Designing a minibinder against a DUF3168 domain-containing protein

How do you cover exposed aromatic rings without stranding the charged side chains and backbone groups beside them? That is the problem at this site on a DUF3168 domain-containing protein. Its strands display tryptophan and phenylalanine next to arginine and aspartate, while a neighbouring loop mixes greasy side chains with backbone available for hydrogen bonding.

The target sequence: MEEAFRAALLAHSGLAALVGTRIDWGLRGAVPSVRLQLVSKVPLYTYAGRIGFTPYRVQADCFGGRYGEAKRVARAVVAAVEALTRPQWDACFVEGERDDQDEDADGKPLARTSLDFRIWHHS

The starting design, an 81-residue helical minibinder: SEKEKRRRDNRYMNAFIDLLIKAQQAGKGKSKEEFLELVKNSSPEVREGFRVFYEYLKELGLEEAVRHLKEVYKEILELDQ

Here is the predicted structure of the unmutated complex.
Amino acid sequence: MEEAFRAALLAHSGLAALVGTRIDWGLRGAVPSVRLQLVSKVPLYTYAGRIGFTPYRVQADCFGGRYGEAKRVARAVVAAVEALTRPQWDACFVEGERDDQDEDADGKPLARTSLDFRIWHHS
Amino acid sequence: SEKEKRRRDNRYMNAFIDLLIKAQQAGKGKSKEEFLELVKNSSPEVREGFRVFYEYLKELGLEEAVRHLKEVYKEILELDQ
């Protein structure tokens, strides 16, 4: 799921125009950039056994030098996620959005918009 | 629109999936009868979510899961009559 999700985001032209290839799991690249974090992976079962797709919770941290840049990156990430289609991706939607402030390595302020996604991936 | 329908269906299915996750954590719903009772006693939103979920499994071609859940699905539909 992780590699396929990152690859799908990298392929989205609107997002790539803002962050290039700076979309990484667990790592913040040079701003503007996106840091992805896997919050949870919960295999589904019924009495009939394992169901053939898995819900994931993913956090995407969208960084910019200013508030507006972080928001533009966040809008592009949402667009990229909502463009995911079958058969590879089942249900993808935004569960939340939070604005926050962070710092670069030199202690300079960064704008961060964090997105929470529920992703259903069929393998 | 298709985007609006997708968002609505995802909301319903998400409510059902949350029920499933909670049941798994509690060790419940491990038989057809227990599973039926969980869904039967859930909110109308969760029951609609189960309906959306079942139809989605059919659409994906997950025939084994559909076959096992078919009887439960029929019983849930009958509740609304």

Every structure and binding outcome here is predicted by a model that scores the interface, and none is measured.

Initially, the binder's first helix runs across target Trp120 and Arg118 toward the loop at Leu44. Its second and fourth helices meet target Tyr47, and its third lies against target Ile51 and Phe53. Each mutant is built from, and compared with, the best design so far, called the baseline.

1. M13F/Q24L/K32L ranks worse than the starting design. Originally, binder Met13 rests on target Trp120, binder Lys32 lies against target Tyr47, and binder Gln24 hydrogen-bonds to the backbone of target Pro43 and Tyr45. A leucine side chain cannot make those bonds, which may contribute, but the mutant cannot be placed reliably on the target and no single substitution can be blamed.

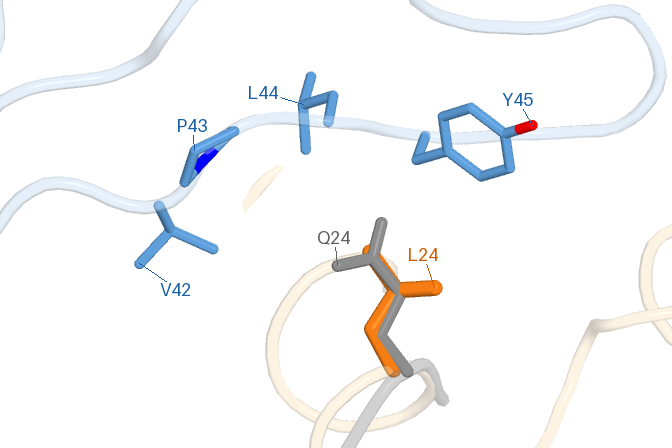
Q24L beside target Pro43, Leu44 and Tyr45, with the old side chain gray, the new one orange and target residues blue. Dashes in these pictures mark polar contacts in a single prediction; the description keeps to bonds found in a majority of the models.

2. L20F ranks better and becomes the baseline. In helix 1, Leu20 touched only target Leu44, whereas phenylalanine also reaches Tyr45 and Ile51. The broader ring probably fills this hydrophobic part of the loop more completely. Among the accompanying shifts, binder Ala65 meets target Ile51 and binder Asp18 gains a salt bridge to target Arg57.

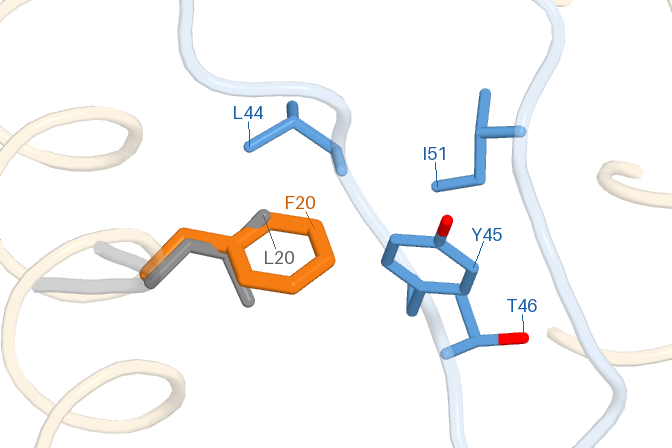
L20F among target Leu44, Tyr45, Thr46 and Ile51.

3. I17L leaves the ranking about the same, so Ile17 stays. Leucine at this helix 1 position keeps contact with target Phe53 and Trp120 but gives up Pro55, while binder Met13 picks up target Phe53. The salt bridge to target Arg57 disappears too, suggesting that it matters little.

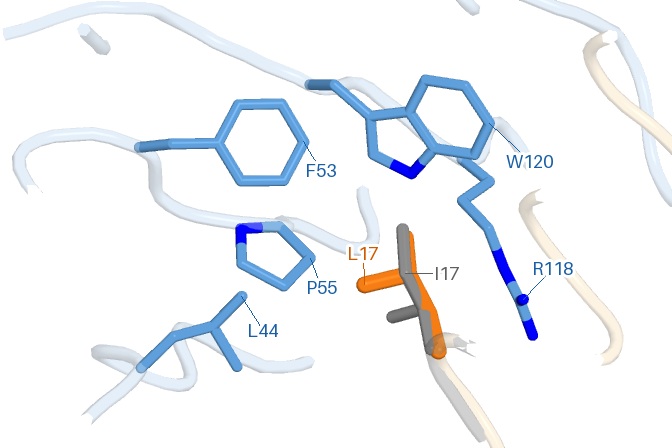
I17L facing target Phe53, Pro55 and Trp120.

4. With F20V, the design ranks worse. Where the ring lay against target Leu44, Tyr45 and Ile51, valine only grazes Tyr45 and Thr46. Binder Ile17 and Ile21 take up contact with target Leu44, apparently without compensating. Position 20 seems to need reach as well as hydrophobic character.

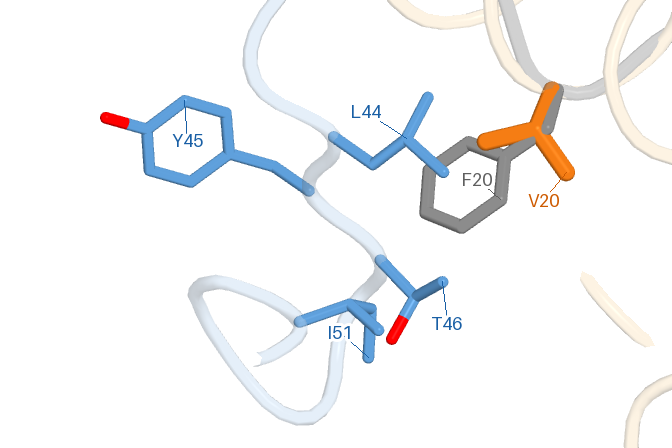
F20V with target Leu44, Tyr45, Thr46 and Ile51.

5. K32Y ranks level with the baseline and is not kept. Lysine and tyrosine both lean on target Tyr47 from helix 2. The hydrocarbon stretch of lysine may already supply what this contact needs, leaving little for a ring to add.

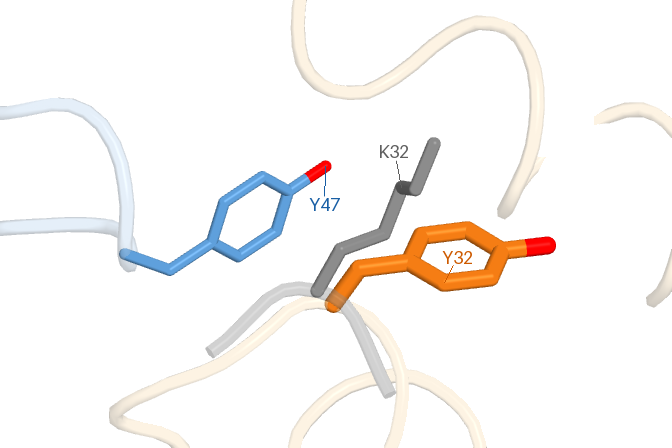
K32Y next to target Tyr47.

6. The triple mutant Q24M/K30W/L69Q ranks worse. It removes the Gln24 amide that bonds to the target backbone, enlarges a binder loop residue that only brushed target Tyr47, and puts a polar group where helix 4 met target Thr46 and Tyr47. Any of these could hurt, but the modelled complex is too uncertain to show the new contacts.

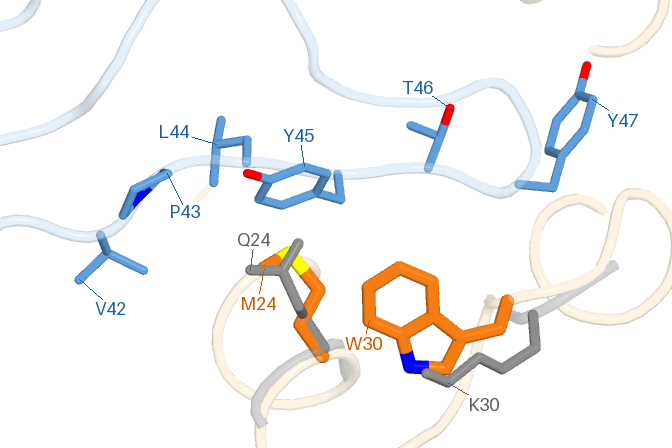
Q24M/K30W along the target loop from Val42 to Tyr47.

7. N10Y/F53Y/L69N ranks far worse. In the baseline, binder Asn10 touches target Phe93 and Trp120, binder Phe53 sits against target Leu44, Ile51 and Phe53, and binder Leu69 covers target Thr46 and Tyr47. Adding bulk at the first site and polarity at the others may disturb three helices together, though no dependable structure emerges to confirm it.

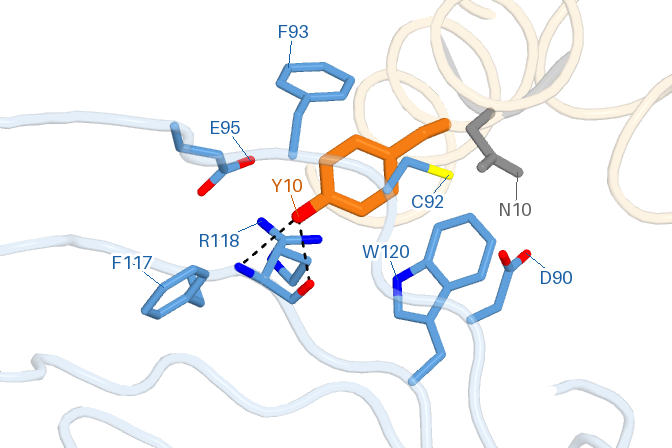
N10Y near target Phe93, Arg118 and Trp120.

8. D18N/G29A/F53Q also ranks worse. Binder Asn18 makes a hydrogen bond to target Arg118 in place of salt bridges to Arg57 and Arg118. Binder Gln53 still touches target Phe53 but loses Leu44 and Ile51. The lost charge and hydrophobic packing plausibly outweigh a new backbone hydrogen bond between binder Ala29 and target Tyr47, although the effects cannot be separated.

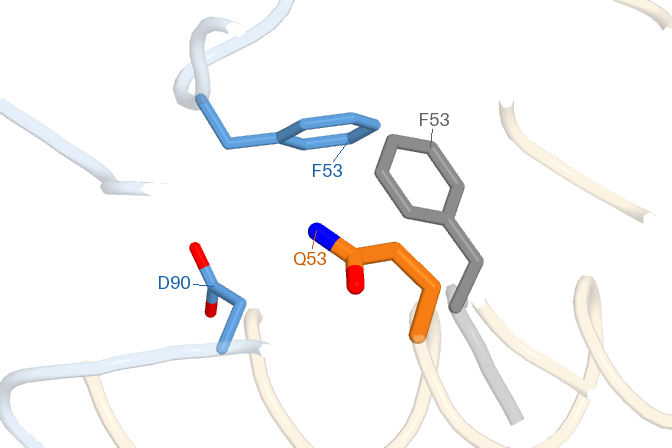
F53Q by target Phe53 and Asp90, with the old binder overlaid on the new pose.

9. R6Q/Y12L/L62K ranks far better, and all three substitutions carry forward. Binder Arg6 held a positive charge close to target Arg86, whereas neutral glutamine rests against it. In a binder loop, Leu62 touched target Gly52, and its replacement lysine hydrogen-bonds to the backbone of target Ser123. Binder position 12 has no lasting target contact either way. Target Arg86 also trades a salt bridge with binder Glu59 for hydrogen bonds with binder Asn10 and Tyr56. Relieved repulsion and new polar contacts are both plausible causes, but neither is isolated.

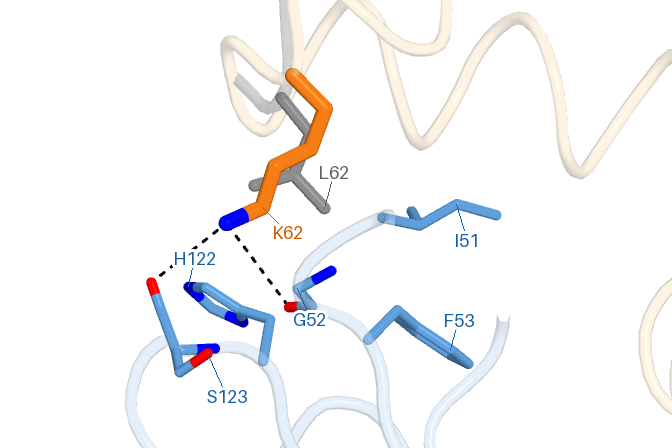
L62K beside target Gly52, His122 and Ser123.

10. L60I ranks better and joins the baseline. Both side chains sit against target His122 from helix 3, so the contacts do not explain the gain. Isoleucine branches closer to the backbone and may simply fit more snugly.

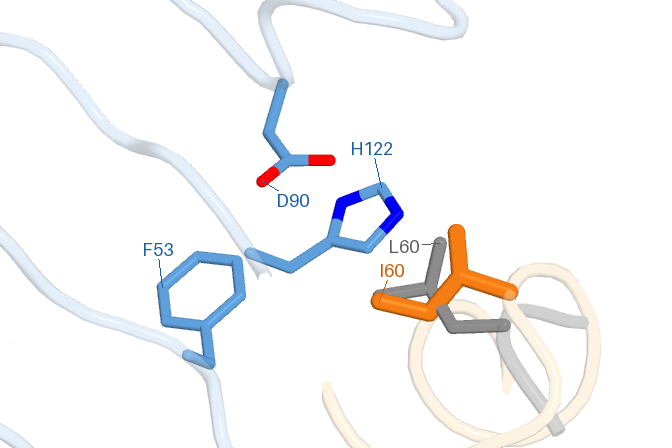
L60I with target Phe53, Asp90 and His122.

11. With M13L, the design ranks far worse. Leucine still touches target Trp120 from helix 1, and binder Phe53 even gains target Ile51, so the contacts offer no clear cause. Perhaps flexible, unbranched methionine settles against the tryptophan ring in a way leucine cannot.

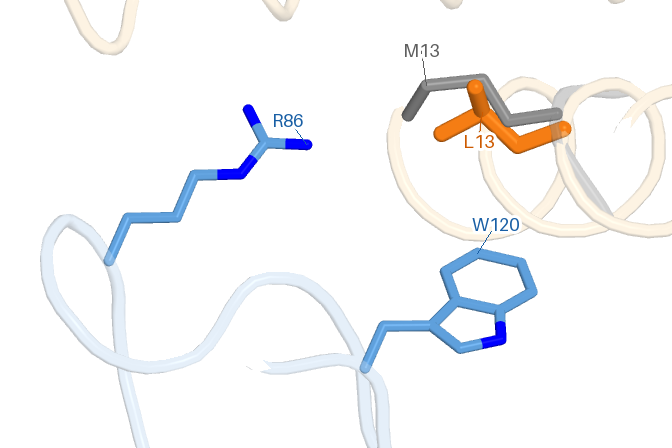
M13L near target Arg86 and Trp120.

12. I21M makes no real difference to the ranking, and isoleucine is retained. Either residue covers target Val42 and Pro55 from helix 1, suggesting that this patch accepts differently shaped hydrophobic side chains of similar size.

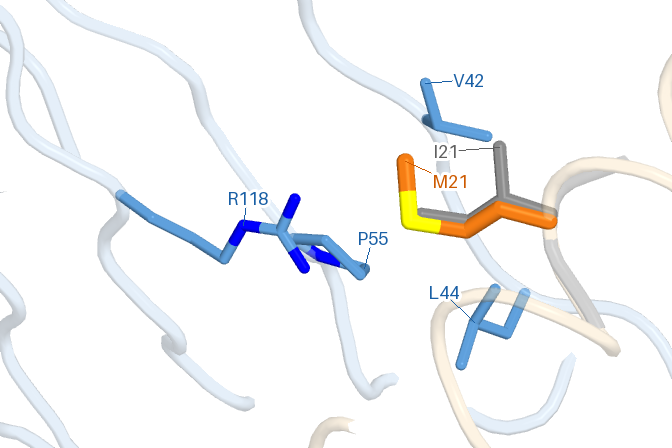
I21M alongside target Val42, Leu44 and Pro55.

13. N14Y ranks far worse. Asn14, in helix 1, hydrogen-bonds to target Arg118 and lies against both it and Trp120. Tyrosine gives up that bond, while adding packing with target Ala91 and Phe93 and hydrogen bonds to Trp120 and the Ala91 backbone. Extra contacts are no guarantee of improvement: the small amide's pairing with the arginine may be worth more.

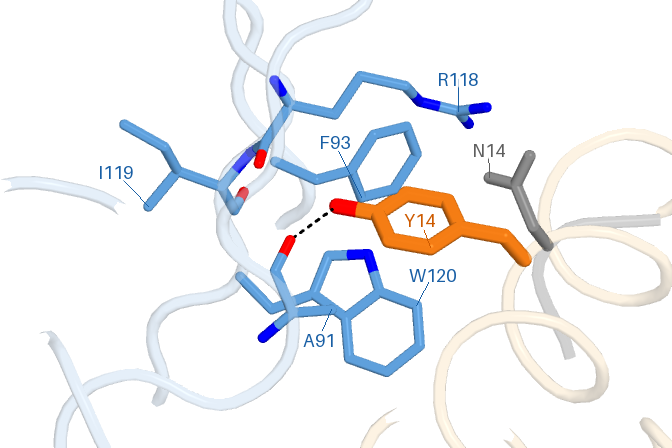
N14Y among target Ala91, Phe93, Arg118 and Trp120.

14. The F53Y mutant ranks far worse. This helix 3 ring keeps its contact with target Phe53 and adds Ile51. Elsewhere, however, binder Leu57 loses target Ile51, binder Lys62 loses its bond to target Ser123, and binder Leu69 loses target Thr46. The hydroxyl finds no hydrogen-bond partner on the target, and accommodating it may unsettle the surrounding fit.

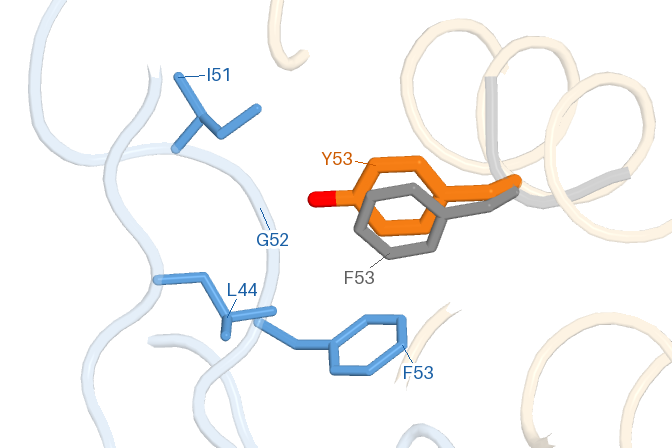
Binder F53Y opposite target Leu44, Ile51, Gly52 and Phe53.

15. G29K ranks about even with the baseline, so glycine remains. In its binder loop, Gly29 only skims target Tyr47, while lysine hydrogen-bonds to the backbone of target Tyr45. That bond may do little more than replace one with water.

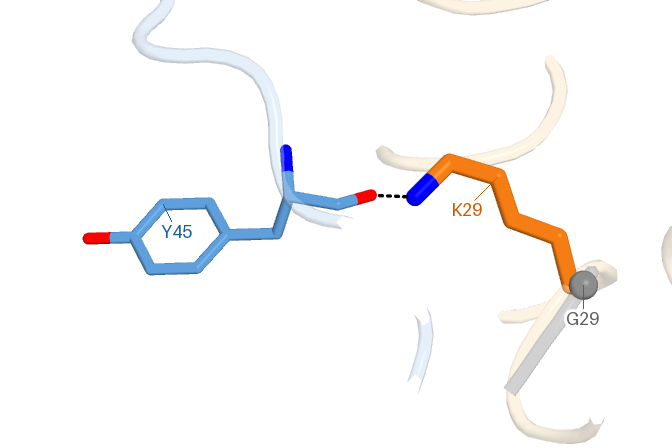
G29K beside target Tyr45.

16. Together, N14H/I60V/K62S rank far worse. Binder His14 stays against target Arg118 and Trp120 but lacks the hydrogen bond. Binder Val60 keeps target His122 and adds Pro87, while the short Ser62 loses lysine's hold on target Gly52, His122 and Ser123. The missing arginine bond echoes N14Y, though the blame here cannot be apportioned.

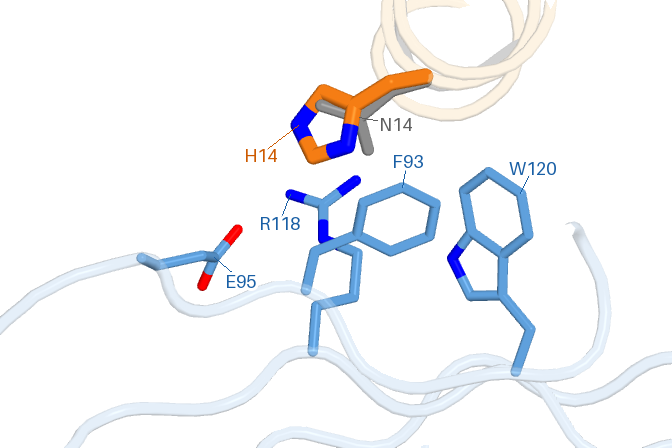
N14H with target Phe93, Glu95, Arg118 and Trp120.

17. I17L/I21W/H68D ranks far worse as well. Binder Trp21 leaves target Val42 and spreads onto Arg57, Arg118 and Trp120. Binder Leu17 retains only target Trp120, and binder Asp68 keeps its backbone bond to target Tyr47 but stops packing against it. Binder Met13 loses target Trp120, and binder Asn14 loses its arginine bond. Since I17L alone was neutral on an earlier baseline, crowding by tryptophan or the change to aspartate seems the likelier cause.

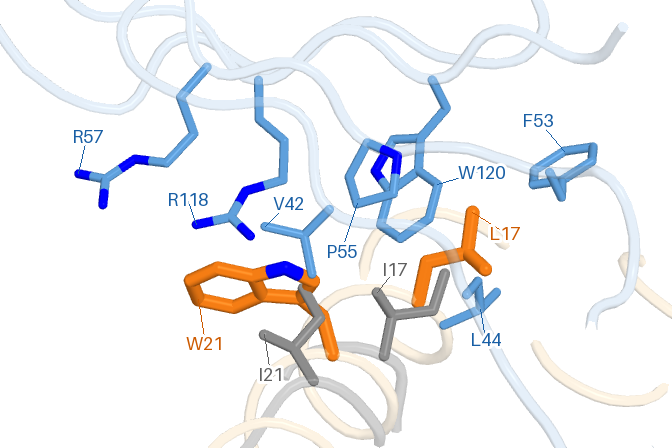
I21W/I17L near target Val42, Pro55, Arg57, Arg118 and Trp120.

18. F20Y ranks far worse. Tyrosine keeps target Leu44 and Tyr45 and hydrogen-bonds to the backbone of Tyr45 and Thr46, but no longer touches Ile51. The new bonds apparently fail to repay the lost packing and the cost of stripping water from the hydroxyl. Of the residues tried here, only phenylalanine reaches target Ile51.

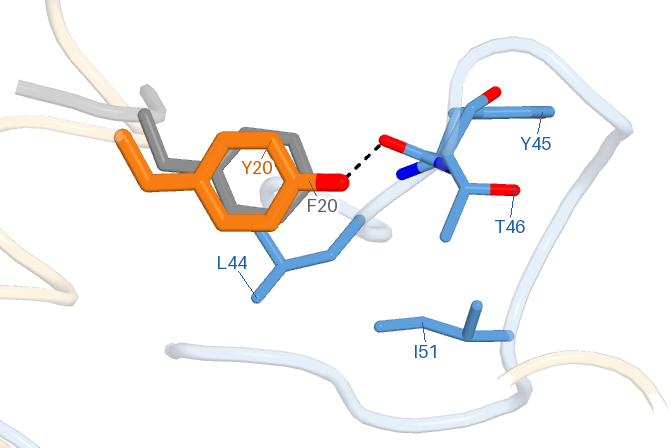
F20Y against target Leu44, Tyr45, Thr46 and Ile51.

The best design is mutant 10, which carries R6Q/Y12L/L20F/L60I/L62K. It ranks far better than the start, and its interface is predicted with confidence.

Its sequence: SEKEKQRRDNRLMNAFIDLFIKAQQAGKGKSKEEFLELVKNSSPEVREGFRVFYEYLKEIGKEEAVRHLKEVYKEILELDQ

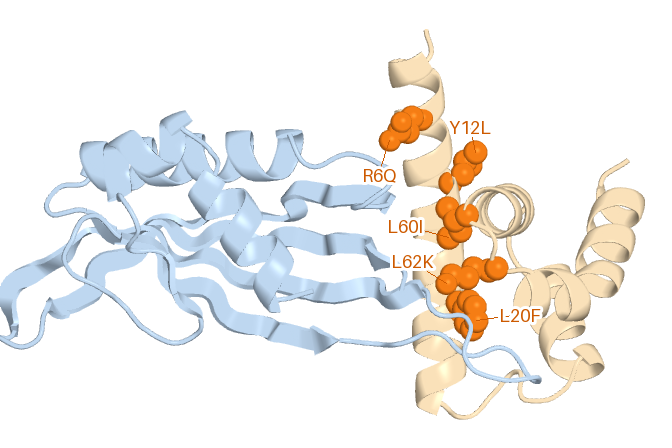
The final complex, with the target pale blue, the binder pale orange and side chains that differ from the start as orange spheres.

The predictions favor closely fitted hydrophobic side chains at the heart of this interface. On the binder, that means Phe20 for the target's Leu44, Tyr45 and Ile51, Met13 for target Trp120, Phe53 for the target's own Phe53, and Ile60 for target His122. Binder positions 17 and 21 tolerate similarly sized hydrophobic residues, and the single changes at 29 and 32 make little difference.

Around that core, they favor a small amide at binder position 14 to pair with target Arg118. The evidence is less direct, coming from combined substitutions, for keeping binder Asp18 by that arginine, Gln24 and Leu69 on the target loop, neutral Gln6 beside target Arg86, and long Lys62 within reach of target Ser123.

For predicted binding, the things to avoid are a hydroxyl on binder ring 20 or 53, a small side chain at 20, leucine at 13 and a bulky ring at 14, and probably also tryptophan at 21 or a positive charge at 6.